The only histidine of the target, a PqqD family protein from Eubacteriales, sits on a strand within the binding site. A 94-residue minibinder began with helices against this strand region, a short strand paired with the target's, and a proline-rich loop reaching its helices. Structures and outcomes all come from a predictive model, and real binding may differ.

Target sequence: MKLKKEMLTHFMDGSQVMVSTDKDVFSGIVTSNKTAAFIIDCLKEETTPDDIKKAMFDKYDAPMDIISSDVDDVISKLRSIGVIDE

Starting binder: SEQEPELTEEEKEELRELLEKVQSSEAFTQALSRLQKKAKKTGKKIEVETPPPPPPPPDKKPPRRPPIVYPNFTIYESEEVWAEFQKFLKKLLQ

Computed backbone of the complex, before any changes:
Amino acid sequence: MKLKKEMLTHFMDGSQVMVSTDKDVFSGIVTSNKTAAFIIDCLKEETTPDDIKKAMFDKYDAPMDIISSDVDDVISKLRSIGVIDE
Amino acid sequence: SEQEPELTEEEKEELRELLEKVQSSEAFTQALSRLQKKAKKTGKKIEVETPPPPPPPPDKKPPRRPPIVYPNFTIYESEEVWAEFQKFLKKLLQ
């Protein structure tokens, strides 16, 4: 799974902004905190939910089951707005 | 209202190369800041309802890093935001 190639992200002022170069992919803006931004950054290249969860576990001091739930929630929401290429 | 001509496939490819070079630029940051402000005023807010953070375990040792901040993001859908971003993208291609 991976962000669609039209998606662009930019980190500014402690949060990440994500936009699309193609209206048909996504017409709007996503503002993310640092945690969501890290997950989104993992999706810039082909990856798996398990690899994202491992990267989160290495970065944050939190139980894997909390990380798993958080990662799955973020991925689910990104899928719902149509920005994920599987 | 503003025009919304679609970018061509050639323009999209050139733009991806340009954006890799300019994503850290002040001009790109200012353009996105204006888009974010406009989105809050005009966009349909699709709030991502994330569950509240779980309570911290009572017996945890001090973490090496701050506790995880629950992931959160806000989605604004707006054709006006898209139109303004497209104008910026076309300016990059000039």

Each variant mutated the binder and was compared with the reference, the best design up to that point.

## Variant 1

R to Y at position 16, Q to T at 23, F to K at 73 and S to R at 78 caused a large predicted loss. No reliable complex emerged. Binder F73 had lain among target V30, A36, V74 and L78, and burying a charge there was probably costly, though the other mutations may have contributed.

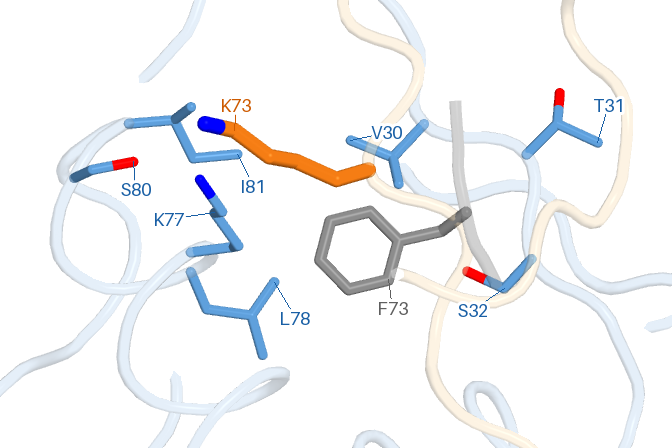
F to K at 73, overlaid on the earlier pose near target V30, K77 and L78, with the old side chain gray, the new orange and the target blue. Throughout, dashed lines are the polar contacts of just the one model drawn; the discussion ignores those that don't recur across predictions.

## Variant 2

Predicted affinity fell with P to K at position 54, R to Y at 64, R to S at 65 and Y to F at 70. Binder P54 had touched target I66, and binder Y70 target D70. With the new placement uncertain, contacts could not explain the loss.

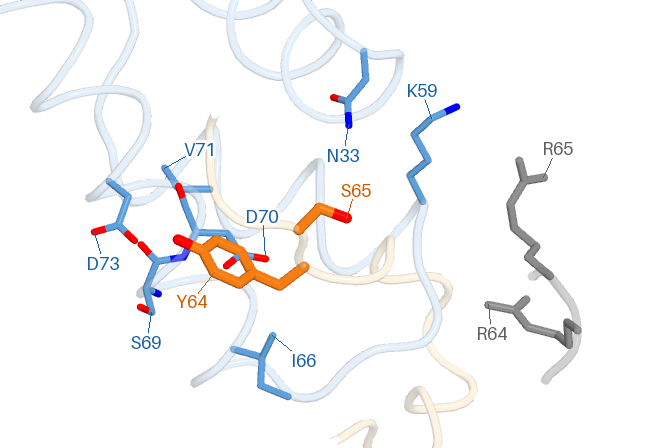
R to Y at 64 and R to S at 65, overlaid on the earlier pose near target K59, I66 and D70.

## Variant 3

E to N at position 2, P to Y at 54, R to K at 65 and P to L at 71 left predicted affinity about level. Binder Y54 and K65 reached more of the target, while L71 kept target A36, D70 and V74 but lost T35.

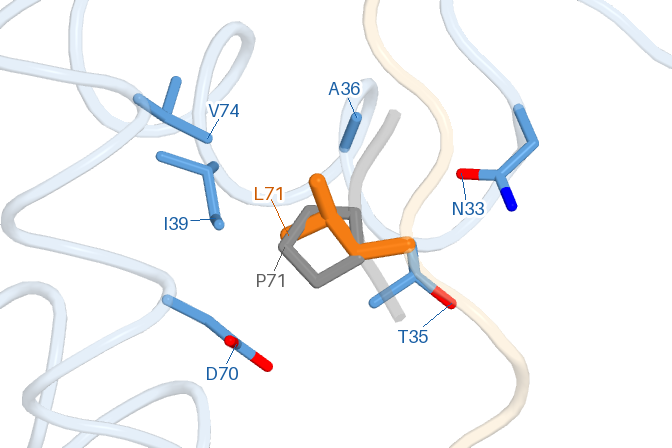
P to L at 71, beside target T35, A36, D70 and V74.

## Variant 4

L to N at position 15 and F to R at 85 were predicted to weaken binding. The old side chains had covered target T21 and V19, respectively, and polar replacements probably suited that surface less. The model found no dependable arrangement.

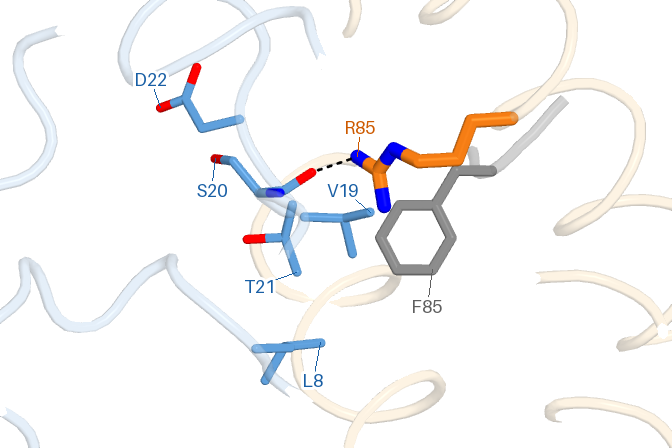
F to R at 85, near target L8, V19 and T21.

## Variant 5

With E to D at position 6 and V to A at 81, the modelled interface held steady. Binder D6 remained unfavorably close to target D24, another acid. The smaller A81 lost target G28, apparently a dispensable contact.

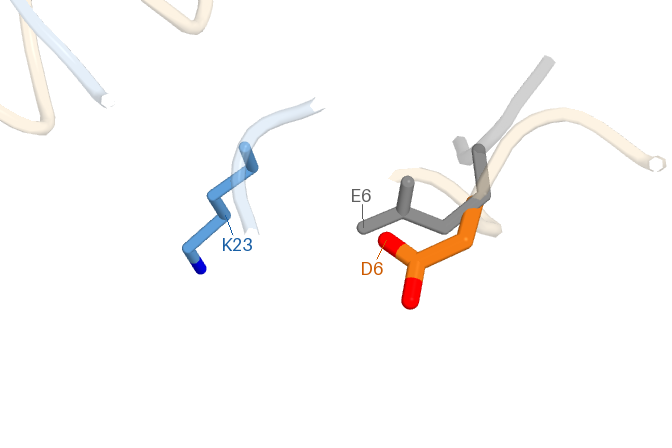
E to D at 6, near target K23.

## Variant 6

I to F at position 75 and F to P at 85 made predicted affinity fall sharply, leaving the pose unresolved. Binder I75 had rested on target F26, V30 and I81. Proline lacks a backbone NH and may have disrupted the binder's third helix, besides removing the ring from target V19.

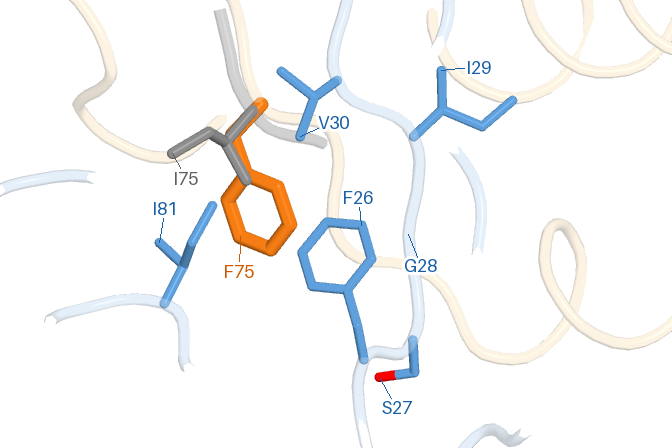
I to F at 75, near target F26, V30 and I81.

## Variant 7

The modelled interface deteriorated with L to A at position 19, F to Q at 28, L to Y at 35 and I to L at 75. Binder L19 and F28 had covered target L8 and H10. Losing that nonpolar bulk is a plausible cause, but the complex was too uncertain to tell.

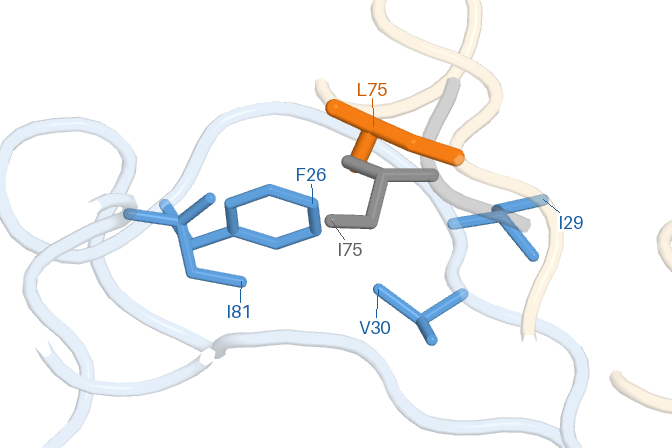
I to L at 75, near target F26, V30 and I81.

## Variant 8

Q to V at position 36, R to K at 65 and F to M at 73 brought no clear predicted change. Binder V36 traded a hydrogen bond to target T31 for packing on V17, I29 and T31. Binder M73 retained target V30, V74 and L78, suggesting that this pocket accepts a nonaromatic hydrophobe.

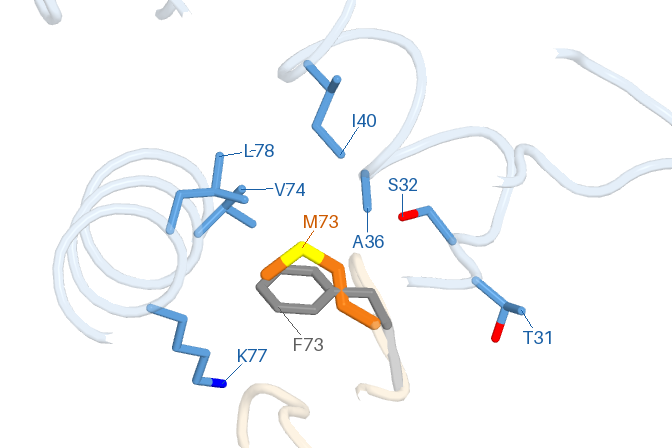
F to M at 73, among target A36, V74, K77 and L78.

## Variant 9

P to Y at position 55 and W to T at 82 raised predicted affinity, and this became the reference. Binder Y55 packed against target I66 and hydrogen-bonded to D70, where proline had made no lasting contact. The small, polar T82 gave up target T21 and D22 but hydrogen-bonded to the G28 backbone. Either new bond could have helped.

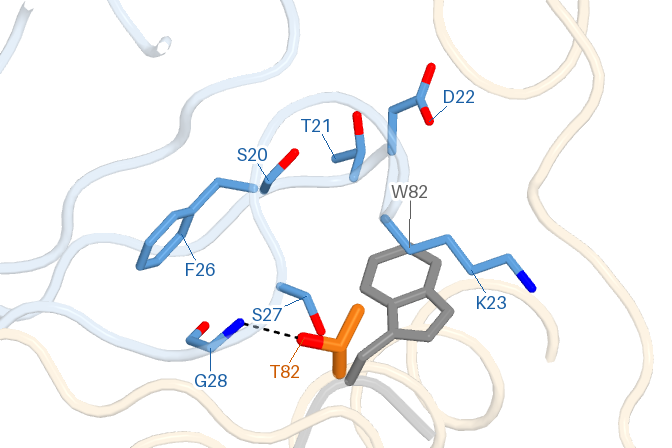
W to T at 82, beside target K23, S27 and G28.

## Variant 10

Predicted affinity barely moved after L to Y at position 7, Q to H at 86 and L to N at 89. Binder H86 lost a hydrogen bond to the target T21 backbone and N89 only grazed T21, but binder F85 now reached it, perhaps compensating.

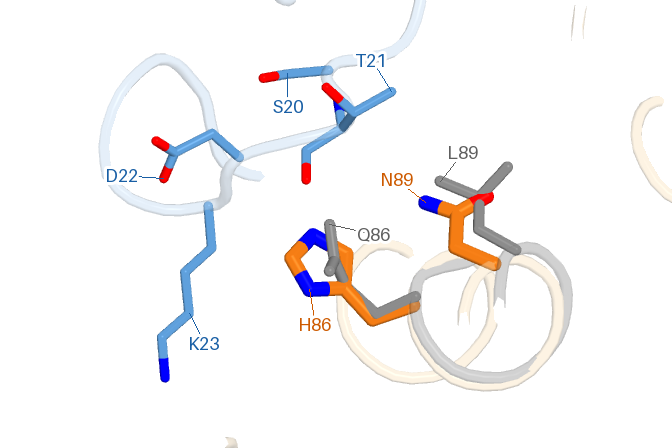
Q to H at 86 and L to N at 89, near target T21 and D22.

## Variant 11

L to F at position 32, P to L at 53, Y to L at 76 and F to Y at 85 were predicted to weaken binding greatly. No credible pose remained. Binder L32 had fitted against target H10, M12 and V19, Y76 against I29, and F85 against L8, V19 and S20. Reshaping three packing residues together may have spoiled the fit.

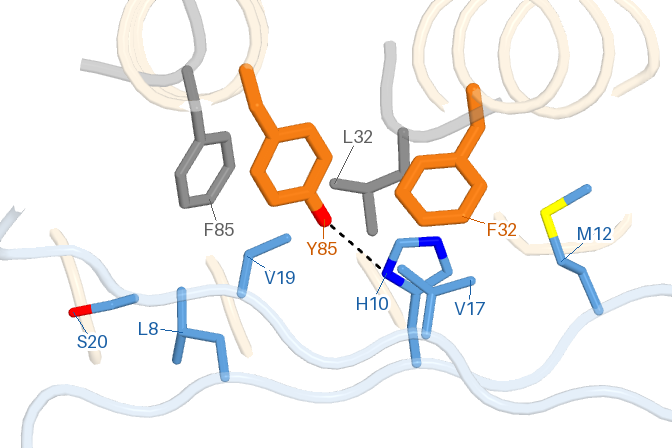
L to F at 32 and F to Y at 85, near target L8, H10, M12 and V19.

## Variant 12

P to G at position 56, Y to W at 70, E to W at 79 and F to W at 85 gave a predicted loss. Binder W70, lacking the hydroxyl, lost a hydrogen bond to target D73. Binder W85 bonded to the target S20 backbone but left L8, and packing on target I29, V30 and I66 thinned elsewhere.

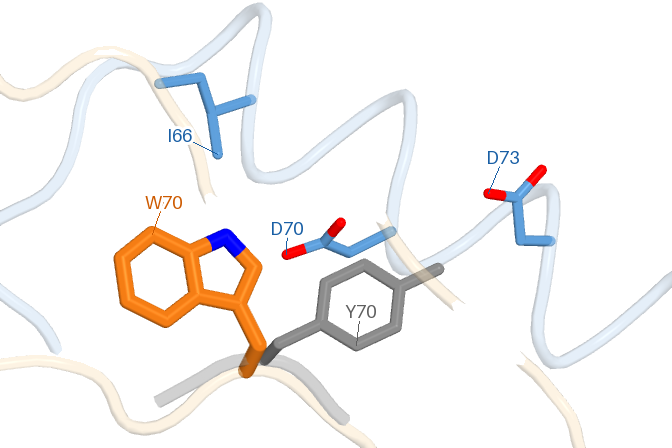
Y to W at 70, near target I66, D70 and D73.

## Variant 13

P to K at position 57 and A to Q at 83 made little difference to predicted affinity. Neither position held a stable target contact before or after.

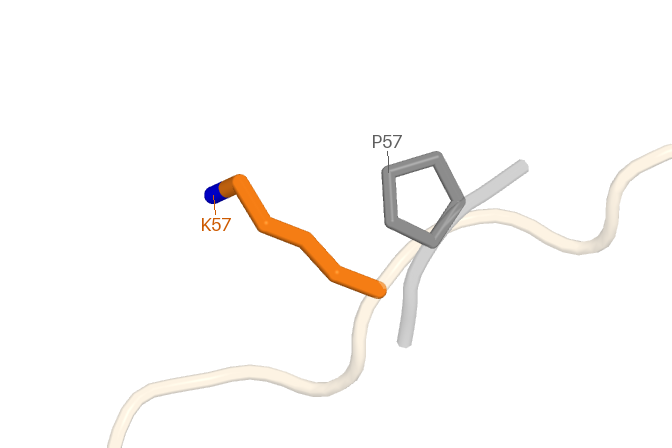
P to K at 57, with no target residue close enough to draw.

## Variant 14

The modelled interface improved with L to I at position 32, P to Y at 54 and P to M at 71, giving a new reference. Binder I32 kept target H10 and M12 while exchanging V19 for V17. Binder Y54 gained target A62, P63 and I66, and M71 kept T35, I39 and D70 but lost A36 and V74. Y54 had brought no gain in variant 3, so any benefit probably depended on its companions.

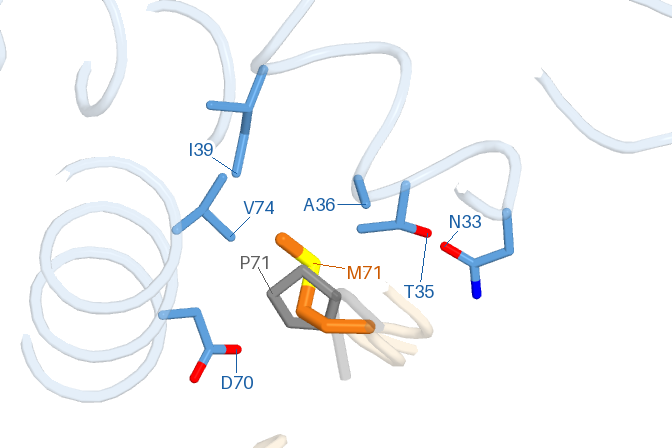
P to M at 71, beside target T35, I39 and D70.

## Variant 15

S to R at position 33, Q to V at 36, I to T at 46 and Q to I at 86 produced a predicted gain and were carried forward. Binder R33 stayed on target M12 and added a salt bridge to D13. Binder V36 kept the nonpolar target V17 and I29, T46 brushed K77, and I86 packed on T21 in place of a hydrogen bond. Charge pairing and hydrophobic fit may both have helped.

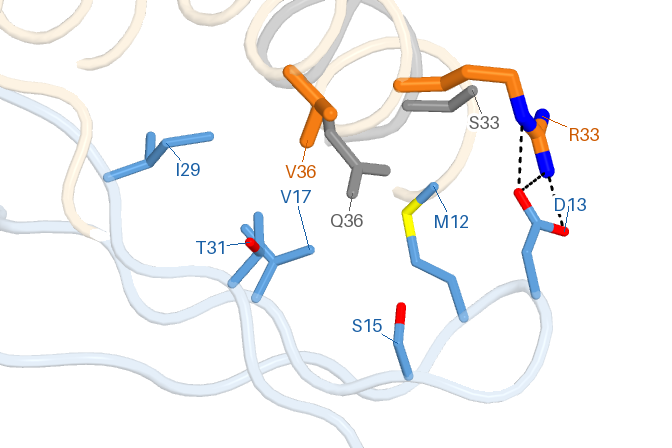
Q to V at 36 and S to R at 33, near target M12, D13, V17 and I29.

## Variant 16

P to K at position 52, P to K at 57 and K to R at 60 left the modelled interface essentially unchanged. None of these loop positions engaged the target consistently.

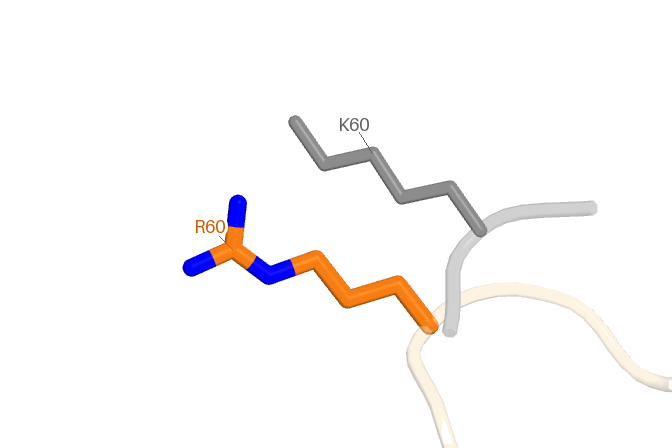
K to R at 60, with the old binder overlaid on the new pose and no target residue close enough to draw.

## Variant 17

Predicted affinity stayed similar with P to N at position 56, P to R at 67, I to T at 68 and I to Y at 75. The loop positions had only marginal contacts. Binder Y75 kept target F26 and I81 and added V30, so ring size alone probably did not explain variant 6.

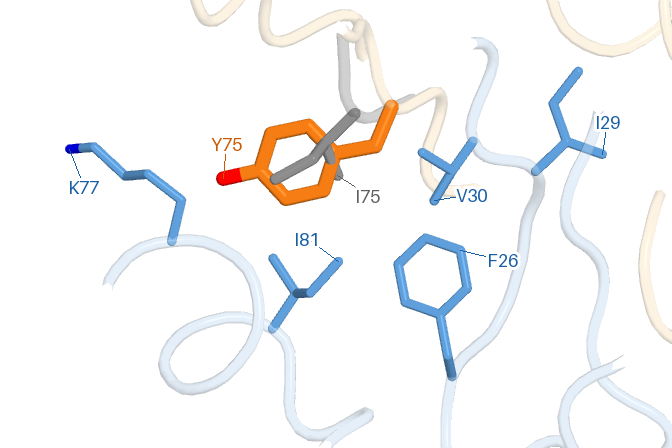
I to Y at 75, against target F26, V30 and I81.

## Variant 18

P to K at position 52, P to D at 56, V to I at 69 and I to L at 86 increased predicted affinity, making this the reference. The longer binder I69 extended from target Y60 to T35 and A62, a plausible source of the gain. Binder L86 stayed on target T21, while K52 and D56 made no persistent contact.

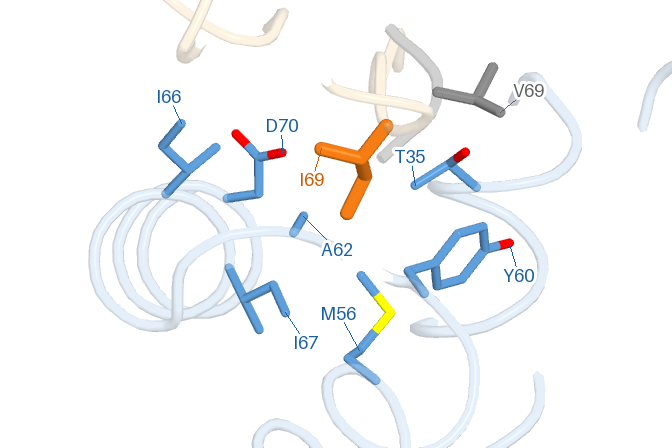
V to I at 69, among target T35, Y60 and A62.

## Variant 19

After L to Q at position 7, E to R at 9, P to G at 51 and L to F at 86, predicted affinity decreased. Binder F86 spread onto target D22 and K23, and R9 removed a like-charge pairing with target E6 and D22. However, Q7 lost target T21, and binder E6 lost its salt bridge to target K23, which may have outweighed those changes.

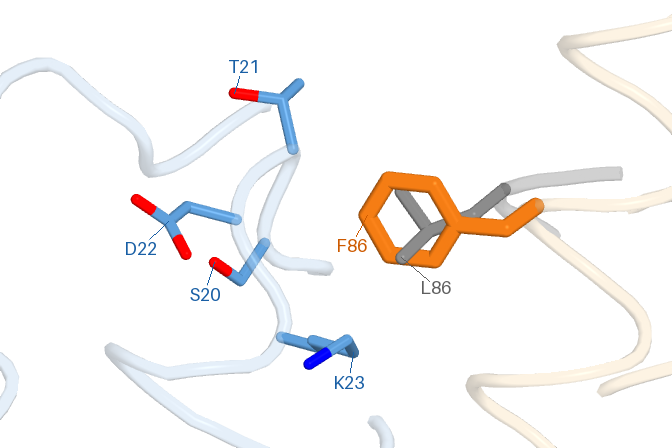
L to F at 86, beside target T21, D22 and K23.

## The resulting design

Variant 18 was the best overall, combining the mutations of variants 9, 14, 15 and 18. Its modelled interface was confident and greatly improved over the start.

Final binder: SEQEPELTEEEKEELRELLEKVQSSEAFTQAIRRLVKKAKKTGKKTEVETPKPYYDPPDKKPPRRPPIIYMNFTIYESEEVTAEFLKFLKKLLQ

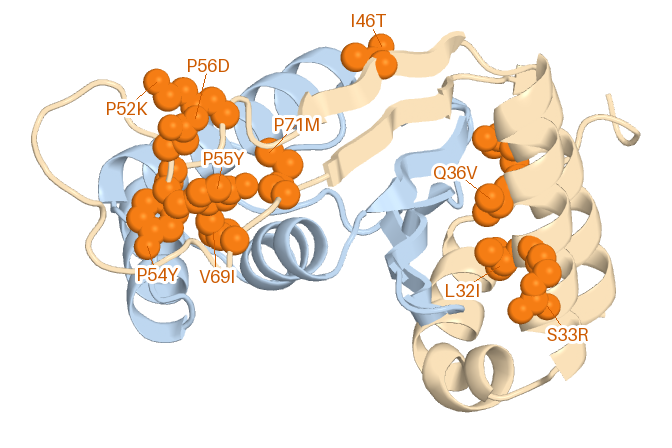
The final complex, with the target pale blue, the binder pale orange and side chains differing from the start as orange spheres.

## What the target wants

The predictions favored a binder strand, positions 72 to 76, whose backbone paired with target N33, T31 and I29. Beside it, binder 73 suited F or M in the pocket of target V30, V74 and L78, and 75 suited I or Y against F26 and I81.

Nonpolar binder residues covered the target's strands: L19 on L8, F28 and I32 on H10, V36 on V17 and I29, F85 on V19, and I or L at 86 on T21. Favored designs also had binder I69 against target Y60, R33 paired with D13, and T82 bonded to the G28 backbone. Binder 52, 57 and 60 tolerated change.

The predictions argued against a charge at binder 73, stripping nonpolar bulk from 19 and 28, and replacing Y70 or F85, since every variant doing so fared worse. Because mutations always came in groups, these individual preferences remain inferences.